# Substitutions in a minibinder against biogenesis of lysosome-related organelles complex 1 subunit 1

The target was biogenesis of lysosome-related organelles complex 1 subunit 1.

Target sequence: MLTSMVKEHHKEQAKRKQEQEVRRKEAIEASNELTQSLVDTLNVGVAQAYLNQKRLDAEAKQLHMGATNFAKQTHQWLQLIDNFSSALKELGDVENWARSIEGDMYVISQSLELAYKASRATQGTGTADAPTSSTANNPSSNAS

Starting binder: SEAERELRAMLEALRAALRVVERREREAERRGGSARDRAIVAVLRRLRGILRQMIELIEEMIRQVQ

Modelled complex:
Amino acid sequence: MLTSMVKEHHKEQAKRKQEQEVRRKEAIEASNELTQSLVDTLNVGVAQAYLNQKRLDAEAKQLHMGATNFAKQTHQWLQLIDNFSSALKELGDVENWARSIEGDMYVISQSLELAYKASRATQGTGTADAPTSSTANNPSSNAS
Amino acid sequence: SEAERELRAMLEALRAALRVVERREREAERRGGSARDRAIVAVLRRLRGILRQMIELIEEMIRQVQ
């Protein structure tokens, strides 16, 4: 009976963990795909605009000042892309770290509960002095 | 021009990404105050700010190409 209850609980935990992992992976993959496409598209567009300004450089000093400003904007753009990629990586790391910690705490809580129940069954009605197992936080439902 | 068309396509993609980040930020705020949710909100707010700066820069570049 106790083994059957533990098996059913682990099956439910594994199902929730799997569903959360699929949602997490889908969200990360969608975010990475958007980021990759956005970065690729933006870099090509900026590079094309820069080259067009350089071609016009043969004209007047007015175009030279425009090219200088465009080079400054291109530098600002590259810094923004680097910051964006860094923030996306941090977002993924935070989600992975938090999910791993939740999983570990859940397993520990279940092990303590089993040890407590086994201790009480061995002693019969003797001592009720056992540590209270902490209920692990339920992982959020994978609504997102 | 082709350069202007590319910049406008980039702008539309950035605005779409901004809407996604804003939606996820609201969802994480609604989930409550767990340390995980607060960390996610903080990073999403930074992403939102970066996306707004990217949009402003692209809008300026479009004005200069016109």

All structures and binding outcomes described here were computed, and none was measured.

## The start of helix 1 and the face of helix 2

Round 1 introduced E6I into helix 1 and was predicted to be neutral relative to the reference, the best design so far and at this point the starting binder. E6 had made no steady contact, whereas the isoleucine packed on target S111 and A115. The pose shifted, bringing binder M10 against target I108, S111 and L112 and taking binder A39 off target V94. These new contacts brought no net benefit, and the substitution was not kept.

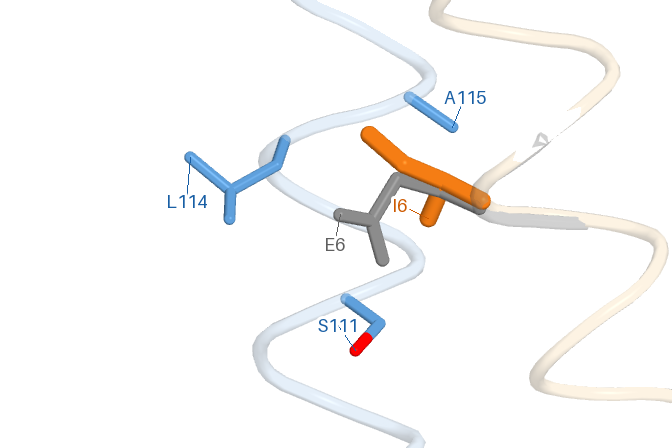
E6I near target S111, L114 and A115, with the old binder laid onto the new pose, the old side chain in gray, the new one in orange and target residues in blue. The close-ups each come from a single predicted structure, whose polar contacts are dashed; the text counts only contacts that most of the models share.

In round 2, E6Q, M10R and I58P together ranked lower than the reference. Binder M10 and I58 had both packed on target W77, but the variant had no reliable pose from which to read new contacts. A charge in place of methionine or a proline within helix 2 could each have been disruptive.

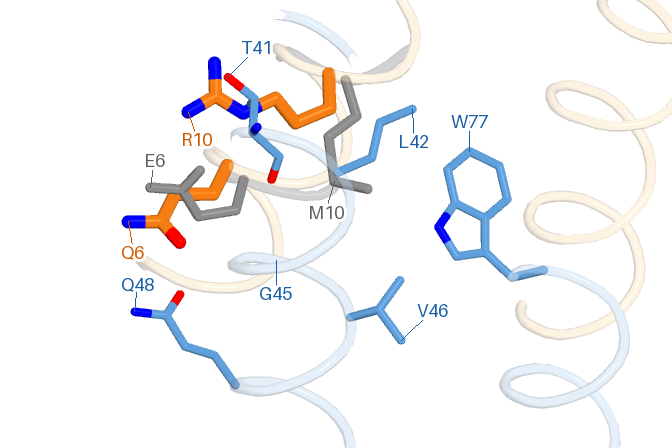
M10R and E6Q, with the variant laid onto the earlier pose, alongside target T41, L42, G45, V46, Q48 and W77.

Round 3 combined A3L, E6G and L14V and left the ranking essentially unchanged. In a shifted pose, binder L3 grazed target A115, while G6, like the glutamate before it, found no steady partner. Binder L14 had packed on target W77, but the shorter valine only brushed W77 and I108. Small gains and losses may have cancelled, and the starting binder remained the reference.

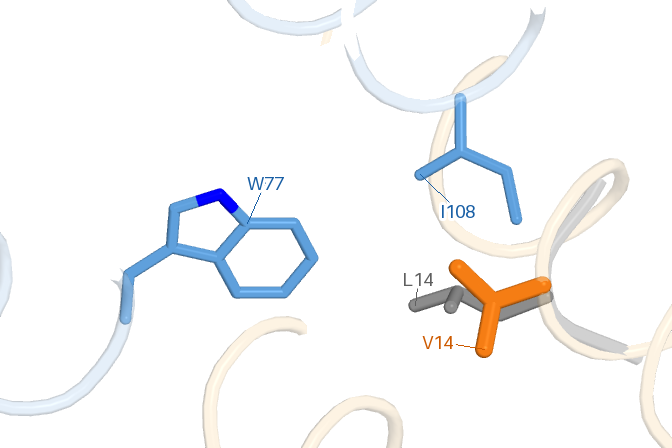
L14V beside target W77 and I108, with the old binder laid onto the new pose.

With R36Y, A39S and R46Y, round 4 scored far below the reference. Along helix 2, R36 had packed on target A98 and A39 on target V94, while R46 had lain against target A87 and formed a salt bridge with E90. Tyrosine cannot supply that charge, which may have mattered, but the variant could not be placed with confidence and no single cause was isolated.

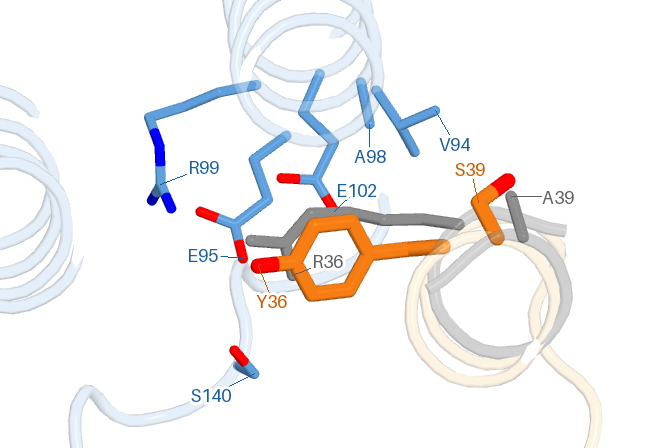
R36Y and A39S, with the variant laid onto the earlier pose, near target V94, E95, A98, R99, E102 and S140.

Round 5 brought I40V, I50F and Q64N, a set predicted to be strongly deleterious. Binder I40 had packed on target E95, I50 had rested on target N83 and F84, and Q64 had hydrogen-bonded to target N69 and Q73. Lost reach at positions 40 and 64 or added bulk at 50 could have been responsible, but no dependable pose emerged to distinguish them.

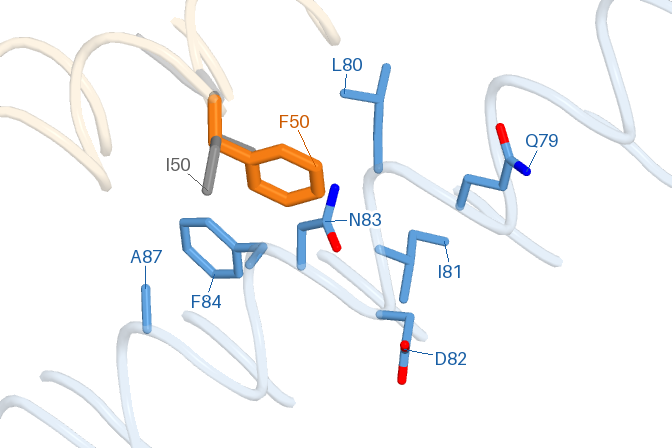
I50F, with the variant laid onto the earlier pose, among target Q79, L80, I81, D82, N83, F84 and A87.

## The middle of helix 1 and the binder's C-terminus

Round 6 made M10V, A17V and V20K, and the modelled interaction got stronger. The pose shifted, with binder position 10 leaving target W77 to pack on S111 and L112. Positions 17 and 20 had lacked steady contacts, but V17 now packed on target I101, D104 and M105, and K20 lay against target I101 and formed a salt bridge with D104. Binder A3 also reached target S119, and E6 and L7 reached target A115, although binder A39 left target V94.

Helix 1 thus ran along the target's C-terminal helical stretch, apparently helped by compact nonpolar side chains and a complementary charge. The gain belonged to the three substitutions jointly, and all were carried forward in the new reference.

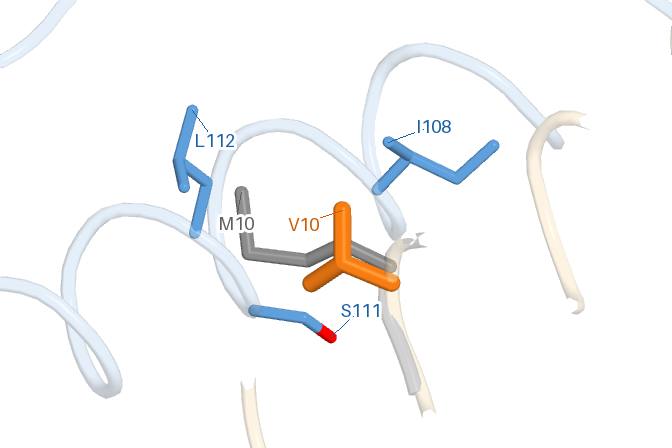
M10V beside target I108, S111 and L112, with the old binder laid onto the new pose.

A13Q, in round 7, was predicted to be neutral and was not retained. Alanine and glutamine both packed on target I108, suggesting that the position had room for a longer polar side chain but gained nothing from it.

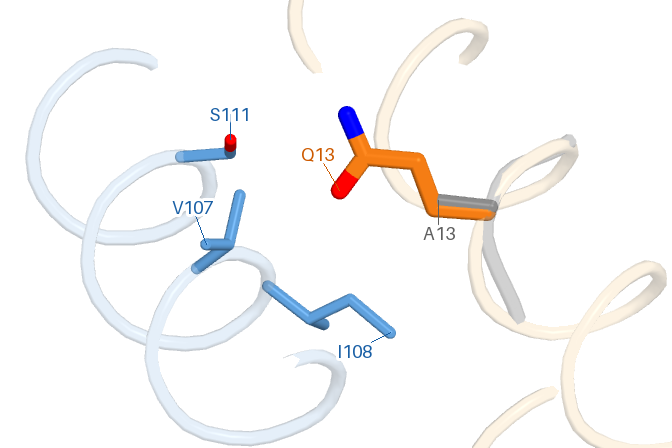
A13Q near target V107, I108 and S111.

The V17Y variant of round 8 ranked far worse. Valine had sat against target I101, D104 and M105, and with tyrosine the binding pose became uncertain. The ring was probably too large for a site where the two helices came close together.

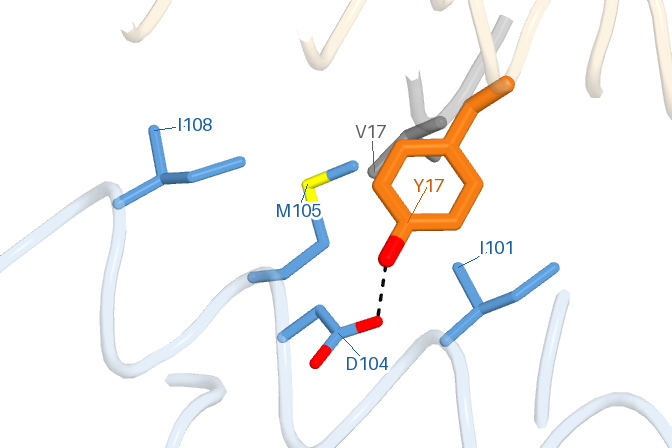
V17Y with target I101, D104, M105 and I108.

Round 9 tested V65S near the binder's C-terminus, with little effect on the ranking. Valine had made only glancing contact with target S119, and serine made no steady contact, so there was apparently little to lose. The reference stayed as it was.

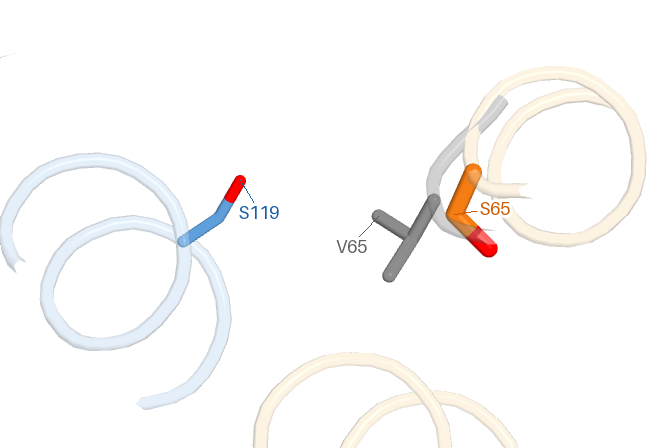
V65S near target S119.

## The nonpolar centre of the interface

In round 10, L47Q scored far below the reference. This helix 2 leucine had packed on target F84, A87 and L88, and the glutamine variant gave no trustworthy pose. Burying an amide on such a nonpolar patch would cost hydrogen bonds to water with little in return, a likely reason for the result.

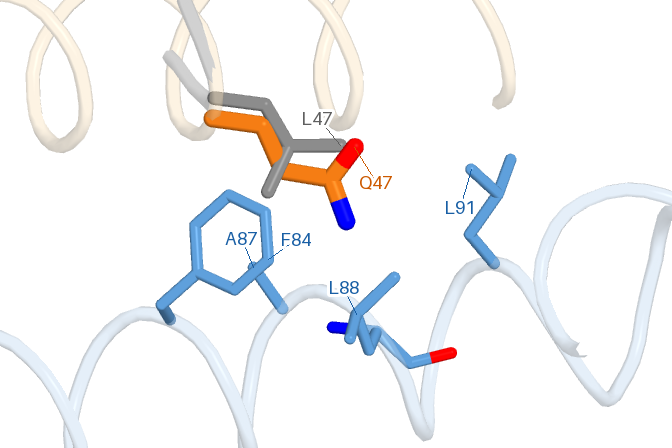
L47Q with target F84, A87, L88 and L91.

Round 11 introduced L57R, and the modelled interaction got weaker. Leucine had packed on target Q73, Q76 and W77, whereas arginine kept the W77 contact and hydrogen-bonded to Q73. Binder L7 and M61 gained target F70 and binder E60 gained target Q73, but binder Q64 lost its hydrogen bond to Q73 and V43 left target A87. The arginine may merely have displaced an existing hydrogen bond while giving up some of leucine's packing.

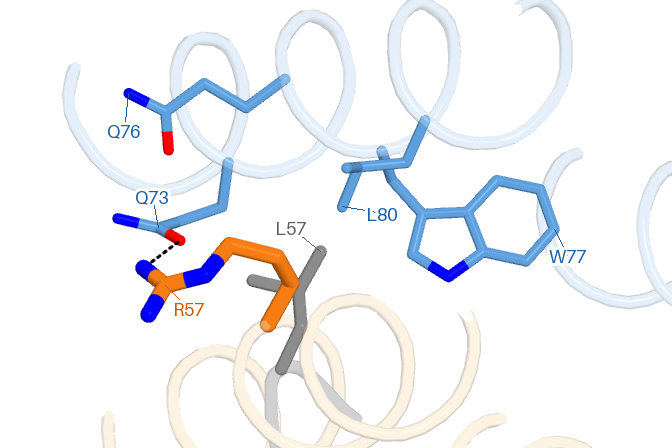
L57R beside target Q73, Q76, W77 and L80.

V10S ranked lower in round 12. Valine's packing on target S111 and L112 gave way to a hydrogen bond with S111, and binder E6 gained one to the same residue. These polar contacts apparently did not make up for the loss of nonpolar cover on target L112.

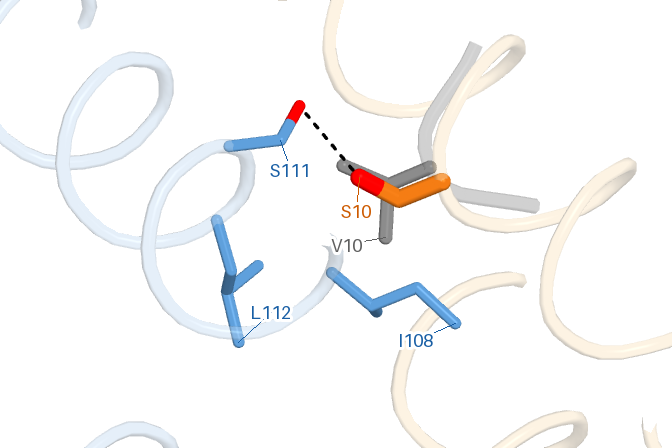
V10S beside target I108, S111 and L112.

Round 13 combined A13M, M54L and I58L, which were predicted to be deleterious together. Binder M13 packed on target I108 just as alanine had. At position 54, methionine had spanned target W77, L80, I81, F84 and M105, but leucine no longer reached F84 or M105. Binder I58 had packed on target W77 and L112, while L58 only skimmed L112. Binder M61 gained target F70, yet the centre was more thinly packed, a plausible cause that could not be assigned to one substitution.

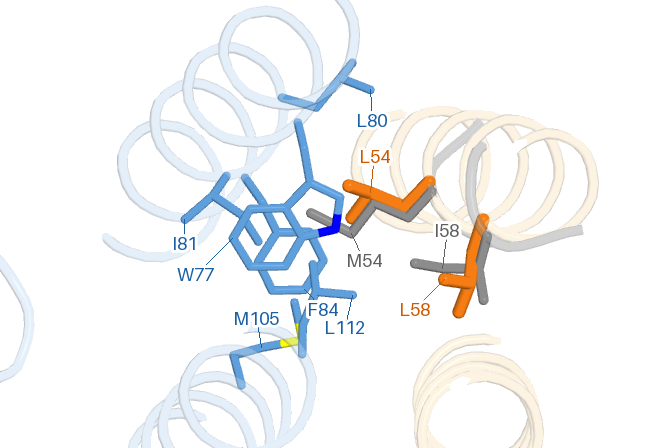
M54L and I58L among target W77, L80, I81, F84, M105 and L112.

## The region around target E95, W97 and D104

Round 14 made K20W, which scored below the reference. Tryptophan kept the packing on target I101 but could not form the salt bridge with D104. Binder V17 also lost target D104 and M105, and V21 lost target W97, although binder I40 gained target V94. The missing charge and the added bulk may both have loosened this part of helix 1.

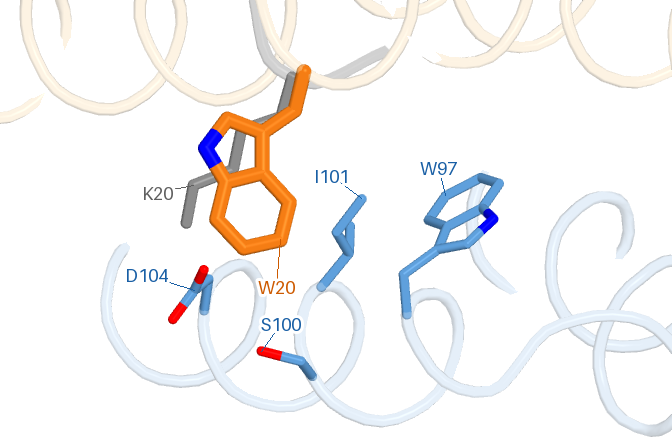
K20W near target W97, S100, I101 and D104.

K20V, R24I and L47F, tested together in round 15, ranked far lower. The first two removed the side chains that had formed salt bridges with target D104 and E95, and R24 had also packed on target W97. The third put a larger ring where leucine had fitted against target F84, A87 and L88. No convincing pose was obtained, leaving the effects of charge and size unresolved.

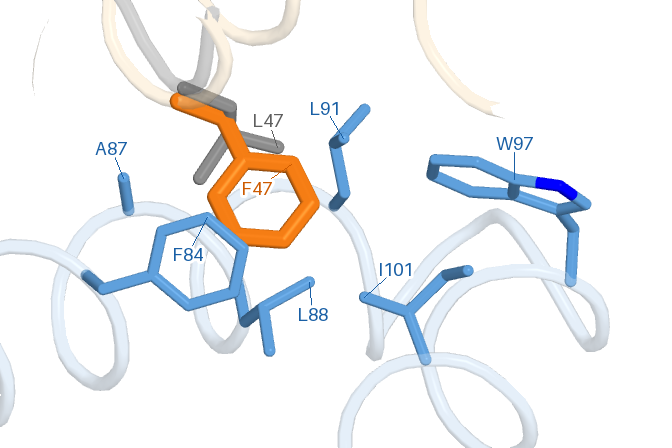
L47F, with the variant laid onto the earlier pose, among target F84, A87, L88, L91, W97 and I101.

In round 16, I40Y was predicted to be beneficial. Isoleucine had packed on target L91, and tyrosine kept that contact while adding a hydrogen bond to E95 in a target loop. A ring tipped with a hydroxyl seemed to suit a site where a nonpolar surface bordered an acidic residue. This variant became the reference.

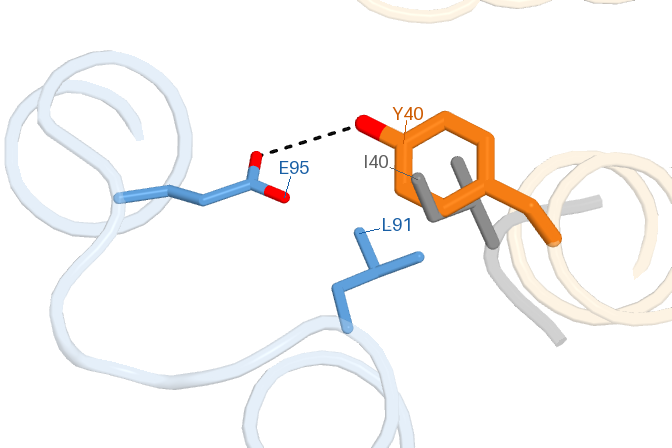
I40Y beside target L91 and E95.

## Helix 2 and the flanks of the interface

Round 17 introduced I50L and ranked about level with the reference. Leucine preserved the packing on target N83 and F84 but lost that on L80. Either aliphatic shape appeared adequate, and isoleucine was retained.

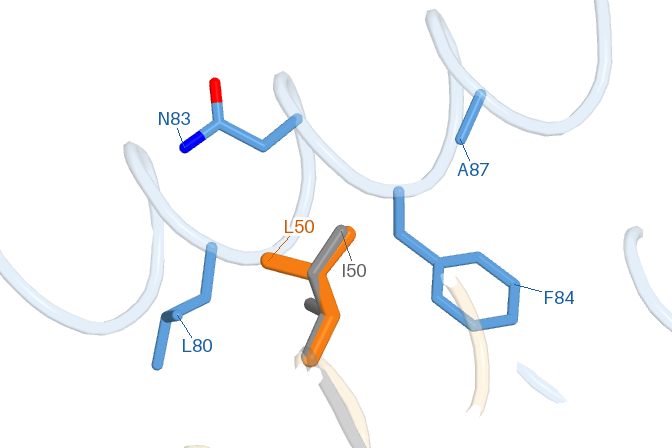
I50L with target L80, N83, F84 and A87.

With E2T, K20H and V65L in round 18, the modelled interaction got weaker. Binder positions 2 and 65, previously without steady contacts, lightly touched target A118 and S119 respectively, and binder M61 gained target Y116. H20 packed on target W97 and I101 but lacked the salt bridge with D104. As with K20W, binder V17 lost target D104 and M105, and V21 lost target W97. The repeated pattern pointed to position 20, although this round did not isolate it.

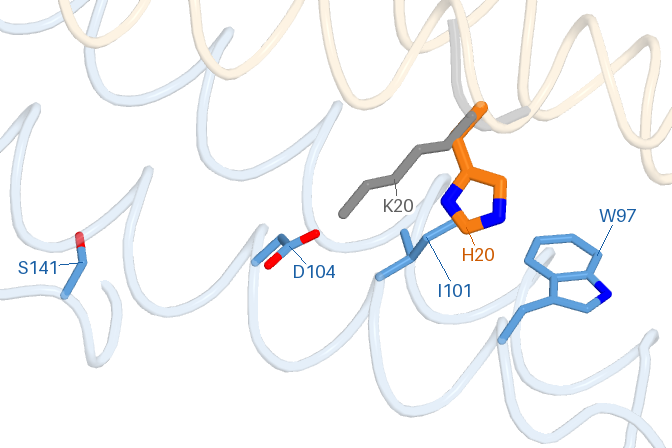
K20H near target W97, I101, D104 and S141.

Round 19 made I58T, which ranked higher and became the reference. Isoleucine's packing on target W77 and L112 was replaced by a hydrogen bond to W77. Binder A3 gained target A118, and L7 and M61 gained target F70, while binder V43 lost target A87 and M54 lost target F84. Threonine keeps isoleucine's branched shape but is smaller and carries a hydroxyl, so it may have paired with the tryptophan's ring NH and let this end of the binder settle closer. The leucine tried in round 13 offered no such polar group.

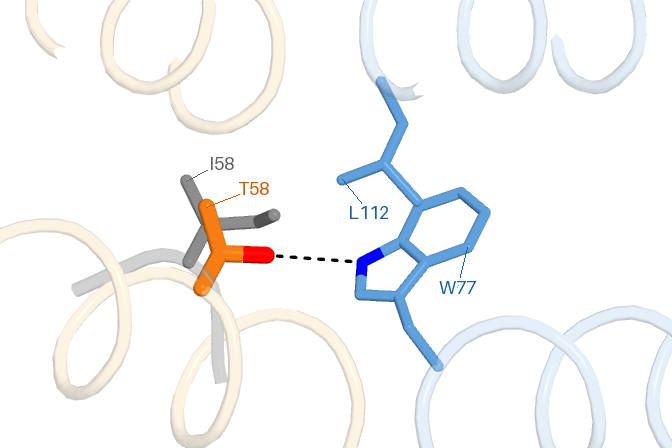
I58T beside target W77 and L112.

## What the target wants from a binder

The best design carried M10V, A17V, V20K, I40Y and I58T. It ranked far above the starting binder, and its interface was predicted with confidence.

Final binder: SEAERELRAVLEALRAVLRKVERREREAERRGGSARDRAYVAVLRRLRGILRQMIELTEEMIRQVQ

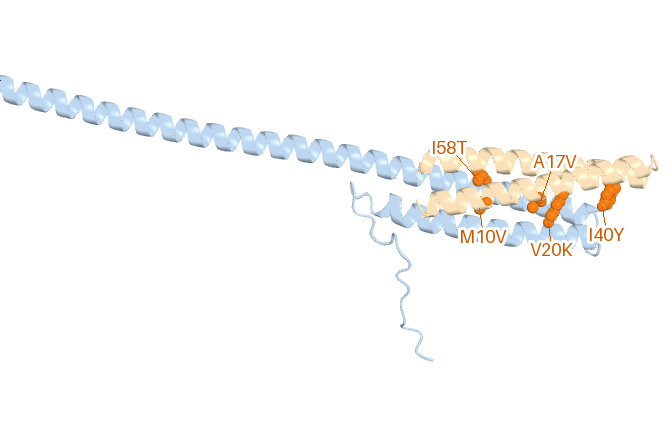
The whole final complex, with the target in pale blue, the binder in pale orange and the side chains that differ from the start as orange spheres.

The predictions favored a nonpolar centre on binder helix 2, with L47 on target F84, A87 and L88, and L57 on target Q73, Q76 and W77. Between them, binder I50 could be exchanged for leucine, while M54 covered target W77, L80, I81 and M105 and was changed only in combination. On helix 1, they favored compact nonpolar side chains, with V10 against target S111 and L112 and V17 against target I101, D104 and M105.

Polar groups were favored where they met a specific partner: binder K20 with target D104, Y40 with target E95 and T58 with target W77. The binder's R24 and R46 formed salt bridges with target E95 and E90 and appeared worth keeping, though neither was tested alone. Binder positions 13 and 65 tolerated glutamine and serine, respectively.

The predictions argued against polar or charged replacements at binder positions 10, 47 and 57, even where a hydrogen bond formed, and against a large ring at 17 or an aromatic residue in place of K20.